The target is a CDI immunity protein domain-containing protein from Planococcaceae, possibly just one domain of it: MNLAEKLQIPQELTPMYDYFSFIMKGPILFLGAMRSFSQNEGYSVDYHNCEFSNEMHPLEEDYFEDGIRFSIDISHAYESEVIVSLDTFYKYLSRACTFYLEIHPDDSEEIKKLLEKIRLNLNINETN

The starting binder is a nanobody (VHH), numbered sequentially along its chain: QVQLVESGGGLVQAGGSLRLSCAVSGRTLSDLNMGWFRQAPGKEREFVAGIAVVFGITYVADSAKGRFTISRDNAKNSVYLQMDSLKPEDTALYYCAATDDGLFYALFLPELYEYWGQGTQVTVSS

Co-folded model of the target and the binder:
Amino acid sequence: MNLAEKLQIPQELTPMYDYFSFIMKGPILFLGAMRSFSQNEGYSVDYHNCEFSNEMHPLEEDYFEDGIRFSIDISHAYESEVIVSLDTFYKYLSRACTFYLEIHPDDSEEIKKLLEKIRLNLNINETN
Amino acid sequence: QVQLVESGGGLVQAGGSLRLSCAVSGRTLSDLNMGWFRQAPGKEREFVAGIAVVFGITYVADSAKGRFTISRDNAKNSVYLQMDSLKPEDTALYYCAATDDGLFYALFLPELYEYWGQGTQVTVSS
Repeated sequence: MNLAEKLQIPQELTPMYDYFSFIMKGPILFLGAMRSFSQNEGYSVDYHNCEFSNEMHPLEEDYFEDGIRFSIDISHAYESEVIVSLDTFYKYLSRACTFYLEIHPDDSEEIKKLLEKIRLNLNINETN
Repeated sequence: QVQLVESGGGLVQAGGSLRLSCAVSGRTLSDLNMGWFRQAPGKEREFVAGIAVVFGITYVADSAKGRFTISRDNAKNSVYLQMDSLKPEDTALYYCAATDDGLFYALFLPELYEYWGQGTQVTVSS
């Protein structure tokens, strides 16, 4: 089962799909992103950006109040972004973690610990 | 070996139309990001249109939006660029290119494309 089939991210969220696909290229990127997420911080690499709303200053031109922004920014060629809810972010991050662990099963303890910390920090309720 | 062969270029009057074709051999078309780039004399190669593996998304550069359409035919393993309402500034050498990087962002970055055709000249007279 390939990454697209596992994630089932809808086309309108393409910047988020590209982001998860890019960090899936290896453990350094994936674990680096997970560790930043566990501290309520985004993790941006190359043309792929992930920003948490708590990182924004209200006076910034690109300010957004809630959620997590995924963007692709290629100077003079292409720009796009989506902002997703915390529940949407966590849902697809969880699927990405499941796929990552199929490839890298030895990281299971760390991934599960980081994902639980992310869930608690984002106040995601798995019951209800 | 992956090979890309463009065809369909030529001389056309402003306002006219051309259809460029890119035949792909050595790989299945649906496994590749496919792009059309163009280069006018003395200018850098620029992105024109592309089809990404992810979601099969097509994108056309702003300079050609509404005038150019990219499509593919998996049975013929070919990609097409339909160019309508041509302008003299569309005059350039047009290249078909492919990359194994199937992500959407990779469409726009010529340095990520591993396979390039020889190019087909499009000349638009006023």

The site combines a helical stretch of the target (Thr14, Tyr17, Asp18, Ser21, Phe22 and Lys25) with strand residues His48 and Ile72 and loop residues including Pro10, Gln11, Tyr47, Ile74 and Tyr78. The nanobody reaches it through CDR2 and CDR3. All structures and binding changes here come from a computational model, and none is measured. Substitutions are always in the binder, and each design is compared with the baseline, meaning the best design so far.

The first design changes Phe55 to Trp in CDR2, where the Phe rests against the target's Pro10, Gln11, Thr14 and Tyr17. If the binder takes on this substitution, its engagement with the target will likely be preserved. Trp covers the same residues, which suggests that either aromatic ring suits the patch. The baseline stays as it is.

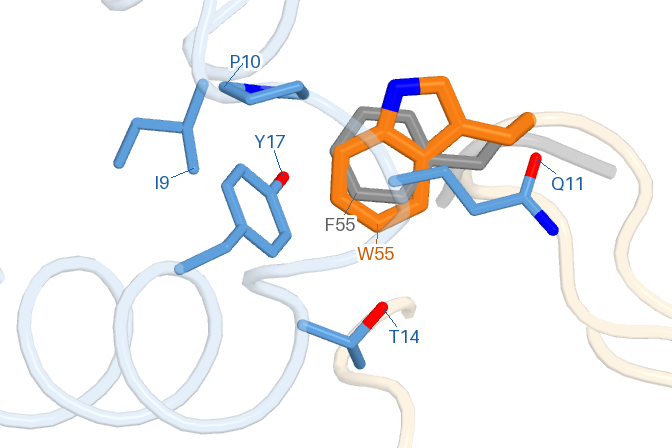
Phe55 to Trp beside target Pro10, Gln11, Thr14 and Tyr17, with the old side chain gray, the new one orange and the target's residues blue. The close-ups each come from a single predicted structure, whose polar contacts are dashed; the description keeps to bonds found in a majority of the models.

Next come Tyr59 to Phe in CDR2 and Leu109 to Asp in CDR3. Tyr59 lies against the target's Tyr78, and Leu109 against its Tyr47 and Ile74. Per the model, the pair probably impairs recognition severely. No reliable bound arrangement emerges, so there are no new contacts to read. Putting a carboxylate on a hydrophobic patch is a plausible cause, though the lost Tyr hydroxyl could also matter.

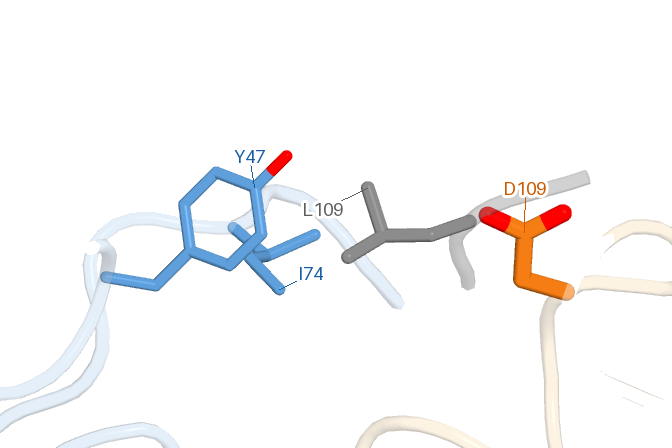
Leu109 to Asp, with target Tyr47 and Ile74.

Another design combines Tyr59 to Ile with Phe108 to Trp in CDR3. Both original rings touch the target's Tyr78, and Phe108 also meets Ile74. Scored against the target, this variant shows a large predicted loss in affinity. Again the model cannot place the binder with confidence. Removing one ring while enlarging the other may spoil the fit around Tyr78.

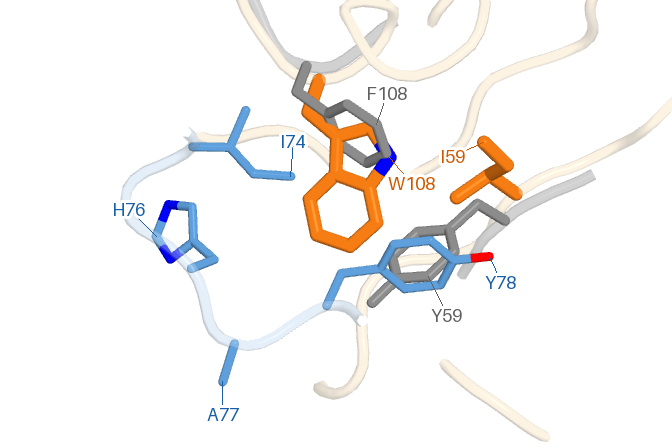
Phe108 to Trp and Tyr59 to Ile, with target Ile74, His76, Ala77 and Tyr78.

Phe55 to Trp returns, now with Ile57 to Ser in CDR2. Phe55 covers the target patch around Pro10 and Tyr17, while Ile57 leans on Gln11 and Thr14. Probably, these substitutions leave the binder binding more tightly. Ser57 hydrogen bonds to the target's Gln11, and Trp55 extends to its Ala4. Since Trp alone made little difference, Ser appears to supply the gain, at least beside Trp, perhaps because a small polar group suits the Gln amide. This becomes the baseline.

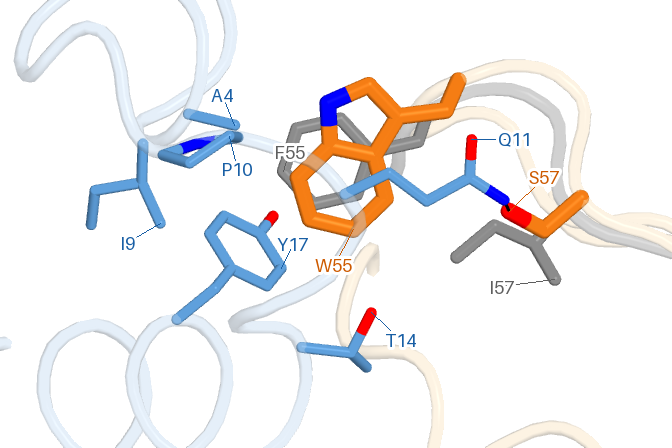
Phe55 to Trp and Ile57 to Ser, with target Ala4, Pro10, Gln11, Thr14 and Tyr17.

The following design makes Ser57 to Tyr and, in CDR3, Tyr105 to Pro. Ser57 has its bond to the target's Gln11. Tyr105 bonds through its backbone to the target's Asp18 and nestles among Phe22, Tyr47, His48, Ile72 and Ile74. With these changes, engagement will likely be badly impaired. The model finds no convincing complex. Pro lacks both the ring and the backbone NH, making it the natural suspect, although Tyr57 may also crowd its site.

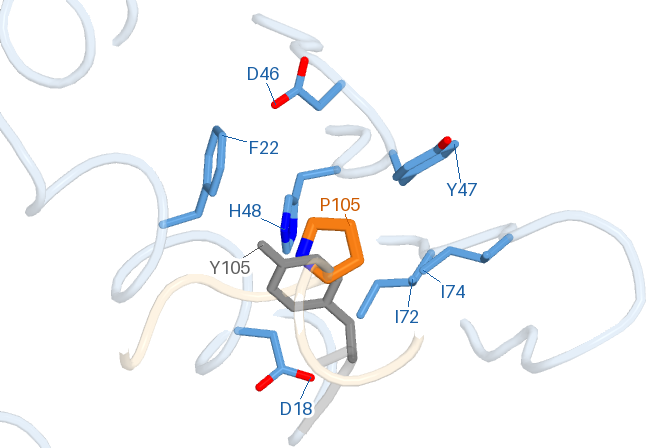
Tyr105 to Pro, with target Asp18, Phe22, Tyr47, His48, Ile72 and Ile74.

Two CDR3 substitutions follow, Phe104 to Ile and Leu112 to Lys. Phe104 touches the target's Thr14 and Tyr78 and makes a backbone hydrogen bond to Asp18, while Leu112 has no lasting contact. Per the model, the pair probably enhances recognition. Ile104 keeps those interactions and adds the target's Tyr17, whereas Lys112 stays off the interface. The binder's Trp55 gains a hydrogen bond to the backbone of target Ile9, though the bond from Ser57 disappears. A compact, branched side chain may fit better at 104, but the substitutions are not separated here. Both enter the baseline.

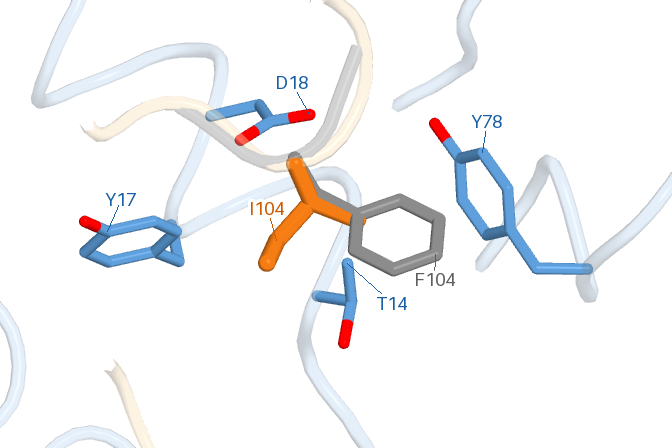
Phe104 to Ile, with target Thr14, Tyr17, Asp18 and Tyr78.

Val54 to Met in CDR2 is then paired with Ile104 to His. Val54 touches the target's Asn2 and Tyr17, and Ile104 spans its Thr14, Tyr17 and Tyr78. This variant scores as a large predicted loss in affinity. Met54 meets Ala4 and Tyr17. His104 adds a hydrogen bond to Asp18 but leaves both tyrosines, and the binder's Trp55 and Gly102 lose their hydrogen bonds. The new polar contact seems a poor trade for nonpolar packing, though Met may share the blame.

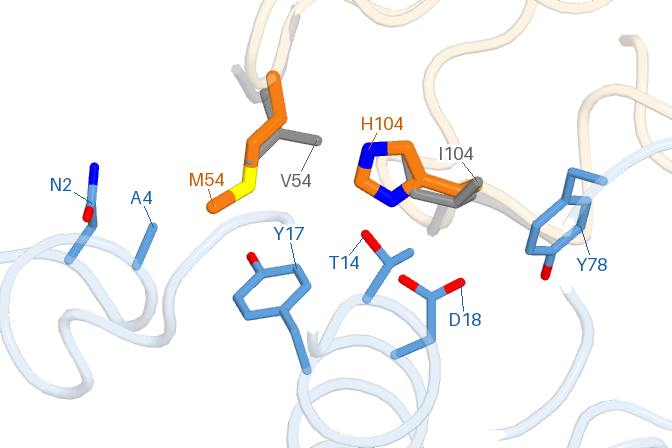
Ile104 to His and Val54 to Met, with target Asn2, Ala4, Thr14, Tyr17, Asp18 and Tyr78.

A single substitution comes next, Leu103 to Gly in CDR3, removing a side chain that lies on the target's Asp18, Ser21 and Phe22. Probably, this leaves the binder binding more tightly. Gly only grazes Tyr17, Asp18 and Ser21, so the contacts do not explain the gain. It may relieve crowding against the helix or allow a more comfortable backbone turn. Gly103 joins the baseline.

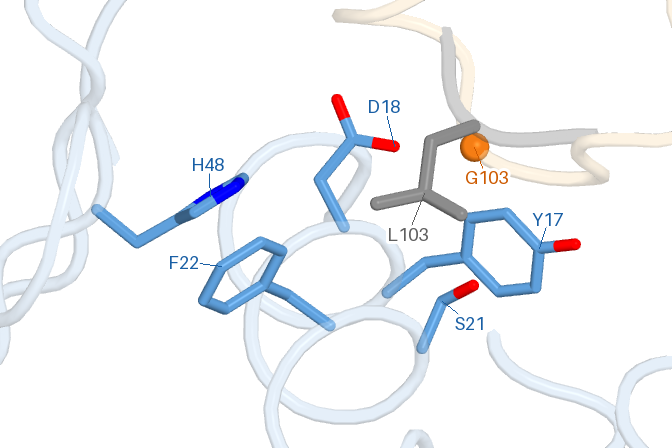
Leu103 to Gly, with target Tyr17, Asp18, Ser21 and Phe22.

Now take Val54 to Phe with Phe108 to Gln. In this baseline, Val54 touches the target's Ala4 and Tyr17, and Phe108 its Ala77 and Tyr78. If the binder takes on both, engagement will likely be strongly impaired. Phe54 finds no new partners, Gln108 merely brushes the target loop, and the binder's Gly102 loses its backbone bond to Tyr17. A flexible amide is probably a poor replacement for a ring there, and the bulk at 54 could add strain.

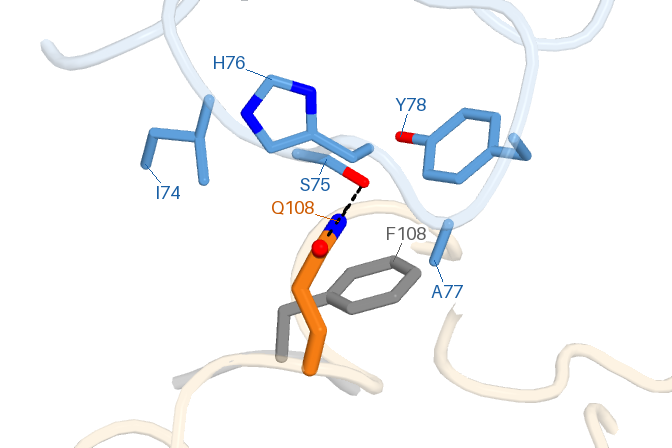
Phe108 to Gln, with target Ile74, His76, Ala77 and Tyr78.

The next design has Tyr59 to His and, in CDR3, Asp101 to Gly. Tyr59 now only skims the target's Gln11, Ala77 and Tyr78, while Asp101 forms a salt bridge with its Lys25. Per the model, the pair probably impairs recognition. Neither new residue holds a contact, and the binder's Ile104 slips off Tyr17 and Tyr78. Losing the charge pair is a reasonable explanation, though His59 is not ruled out.

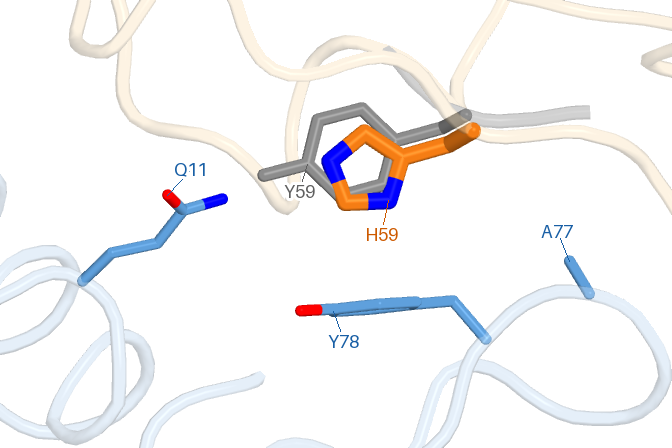
Tyr59 to His, with target Gln11, Ala77 and Tyr78.

Trp55 to Phe is tried with Asp101 to Asn. Trp55 bonds to the target's Ile9 backbone and covers Pro10, Gln11, Thr14 and Tyr17, and Asp101 pairs with Lys25. Against the target, this variant shows a large predicted drop in affinity. Phe55 retains only Pro10 and Gln11, and neutral Asn101 hardly reaches Lys25. Phe and Trp looked equivalent earlier, but the indole NH has since found a partner, so both changes may cost something.

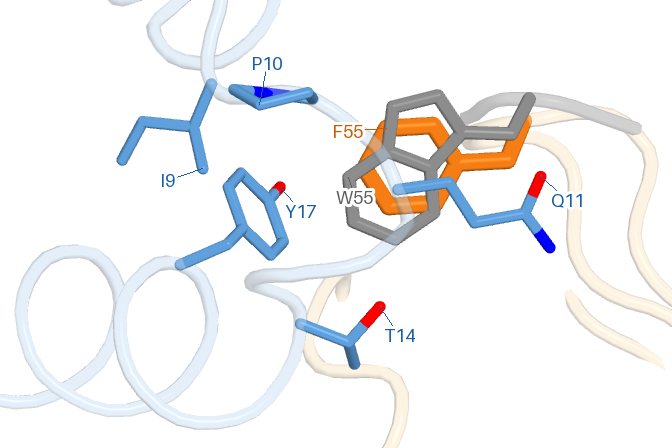
Trp55 to Phe, with target Ile9, Pro10, Gln11, Thr14 and Tyr17.

Then come Tyr59 to Met and Phe108 to Tyr. Tyr59 lightly touches the target's Gln11, Ala77 and Tyr78, while Phe108 sits against the latter two. Probably, the pair leaves the binder binding less tightly. Met59 makes no stable contact, and Tyr108 keeps Tyr78 but loses Ala77. The binder's Trp55 and Gly102 also lose their hydrogen bonds, although its Ser57 and Tyr105 gain others. The added hydroxyl or the missing ring at 59 may shift how the loops sit.

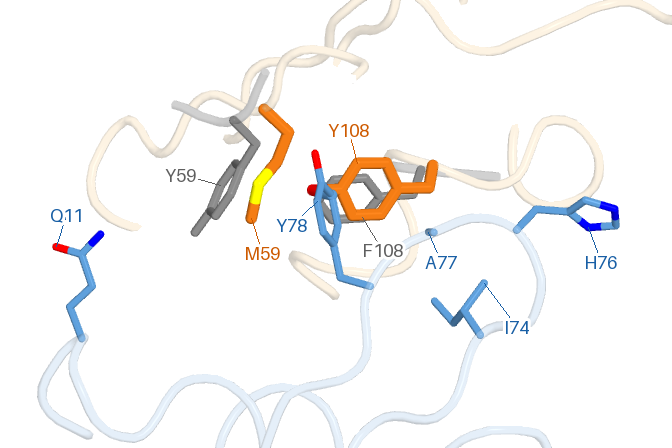
Phe108 to Tyr and Tyr59 to Met, with target Gln11, Ala77 and Tyr78.

Back in CDR2, Trp55 to Glu accompanies Ser57 to Leu. Trp55 spans the target from Ile9 to Tyr17, and Ser57 just brushes Gln11. With both in place, engagement will likely be greatly impaired. Leu57 settles against Gln11, but Glu55 holds no contact at all. The likeliest reason is that a charged, flexible chain cannot replace a broad aromatic face.

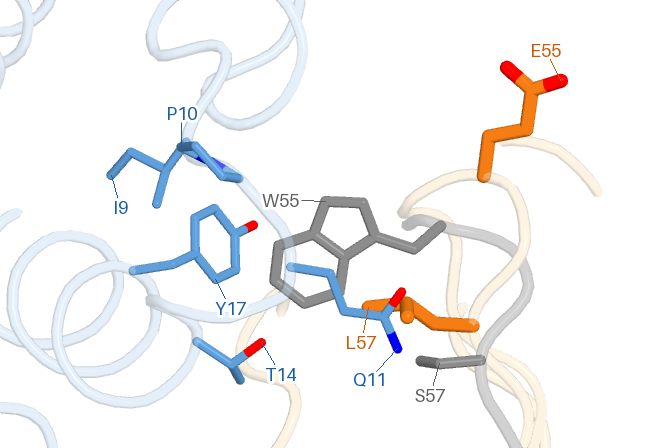
Trp55 to Glu and Ser57 to Leu, with target Ile9, Pro10, Gln11, Thr14 and Tyr17.

In CDR3, Gly102 to Ile is combined with Ile104 to Leu. Gly102 bonds through its backbone to the target's Tyr17, and Ile104 fits among Thr14, Tyr17 and Tyr78. Per the model, recognition probably suffers heavily. Both positions keep their backbone bonds and Ile102 reaches the target's Asn2, but Leu104 loses Thr14 and Tyr17. The binder's Tyr105, Phe108 and Leu109 shed contacts too, and its Lys112 comes near the like-charged target Lys25. Added bulk or altered branching may displace the whole loop.

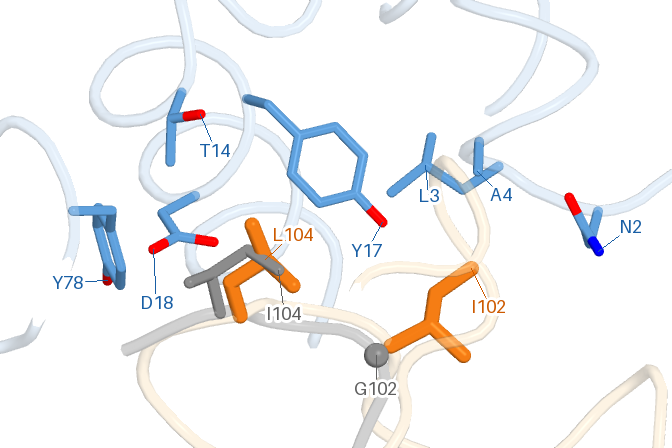
Ile104 to Leu and Gly102 to Ile, with target Asn2, Thr14, Tyr17, Asp18 and Tyr78.

Gly103 to Leu and Ile104 to Phe restore two starting residues. Gly103 scarcely touches the target helix, while Ile104 meets Thr14, Tyr17 and Tyr78. Scored against the target, the variant shows a large predicted loss in affinity. Leu103 regains Asp18, Ser21 and Phe22, and Phe104 misses Tyr17. This agrees with the earlier comparison of Leu and Gly at 103 and is consistent with a preference for Ile at 104.

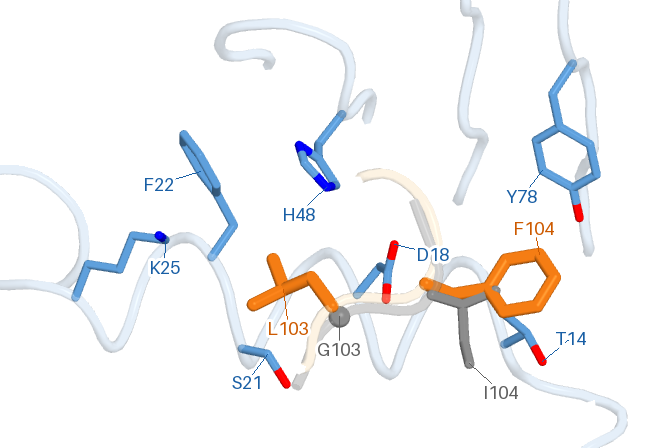
Ile104 to Phe and Gly103 to Leu, with target Thr14, Asp18, Ser21, Phe22 and Tyr78.

Gly103 to Phe is paired with Phe108 to Tyr. Gly103 sits lightly by the target's Tyr17, Asp18 and Ser21, and Phe108 rests on Ala77 and Tyr78. Probably, these leave the binder binding far less tightly. Phe103 lies on Asp18, Ser21 and Phe22, but the binder's Asp101 salt bridge and Gly102 hydrogen bond both vanish. Tyr108 again loses Ala77. The drop exceeds that of the other Tyr108 design, hinting that bulk at 103 pushes its neighbours off the helix.

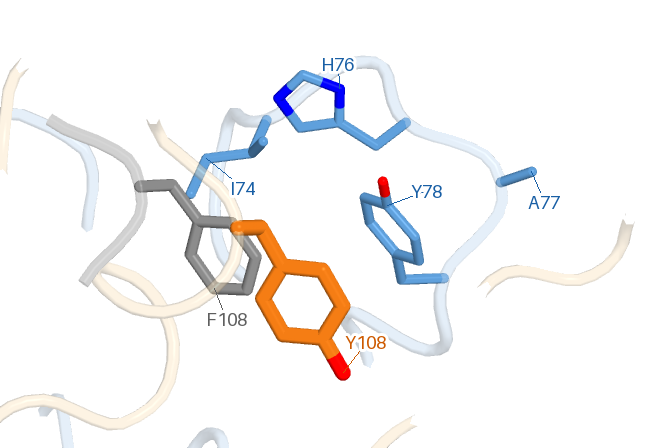
Phe108 to Tyr, with target Ile74, His76, Ala77 and Tyr78.

Asp101 to His comes with Tyr105 to Gln. Asp101 pairs with the target's Lys25, and Tyr105 contacts Asp18, Phe22, Tyr47, His48, Ile72 and Ile74. If the binder takes on these substitutions, engagement will likely be sharply impaired. His101 has no lasting partner. Gln105 keeps the backbone bond to Asp18 but otherwise touches only Ile72 and Tyr78. Both the lost charge pair and the vacated aromatic site probably contribute.

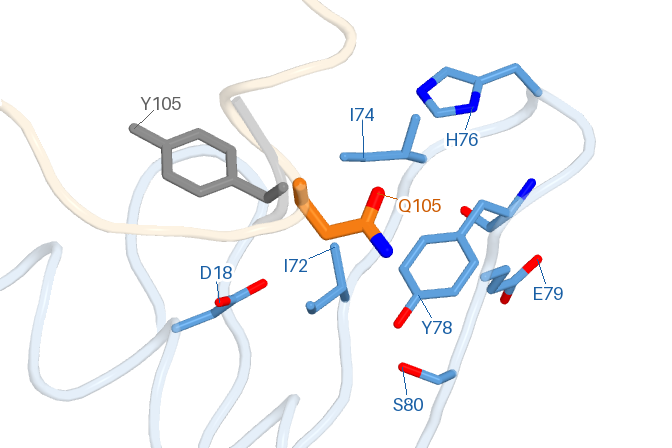
Tyr105 to Gln, with target Asp18, Ile72, Ile74 and Tyr78.

The best design overall carries Phe55 to Trp, Ile57 to Ser, Leu103 to Gly, Phe104 to Ile and Leu112 to Lys. It is predicted to bind far better than the start, with a confidently modelled interface: QVQLVESGGGLVQAGGSLRLSCAVSGRTLSDLNMGWFRQAPGKEREFVAGIAVVWGSTYVADSAKGRFTISRDNAKNSVYLQMDSLKPEDTALYYCAATDDGGIYALFLPEKYEYWGQGTQVTVSS

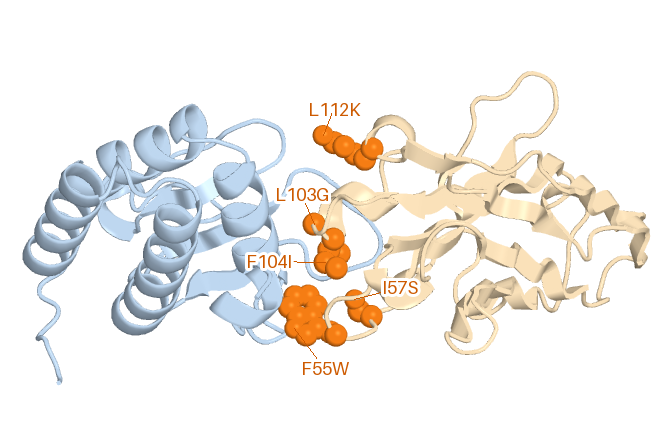
The whole final complex, with the target pale blue, the binder pale orange and side chains that differ from the start as orange spheres.

For this target, the predictions favor a CDR3 that holds the helix largely through its backbone, with binder Gly102 bonding to target Tyr17 and binder positions 104 and 105 to target Asp18. They favor Asp at 101 opposite the target's Lys25, Gly at 103, and a compact, branched Ile at 104. The binder's Tyr105, Phe108 and Leu109 supply aromatic and nonpolar cover for the target surface around Phe22, Tyr47, Ile72, Ile74 and Tyr78. In CDR2 they favor Val at 54, Trp at 55 over the target's Pro10 and Thr14, and a small Ser at 57. Tyr59 is worth keeping despite its light contact, since every design replacing it fares worse.

The predictions disfavor bulk at 102 or 103, loss of the negative charge at 101, Pro at 105, and charged or polar replacements for the packing residues at 55, 104, 105, 108 and 109. Most of these warnings rest on paired substitutions, so they are less certain for any one position than the preference for Gly over Leu at 103.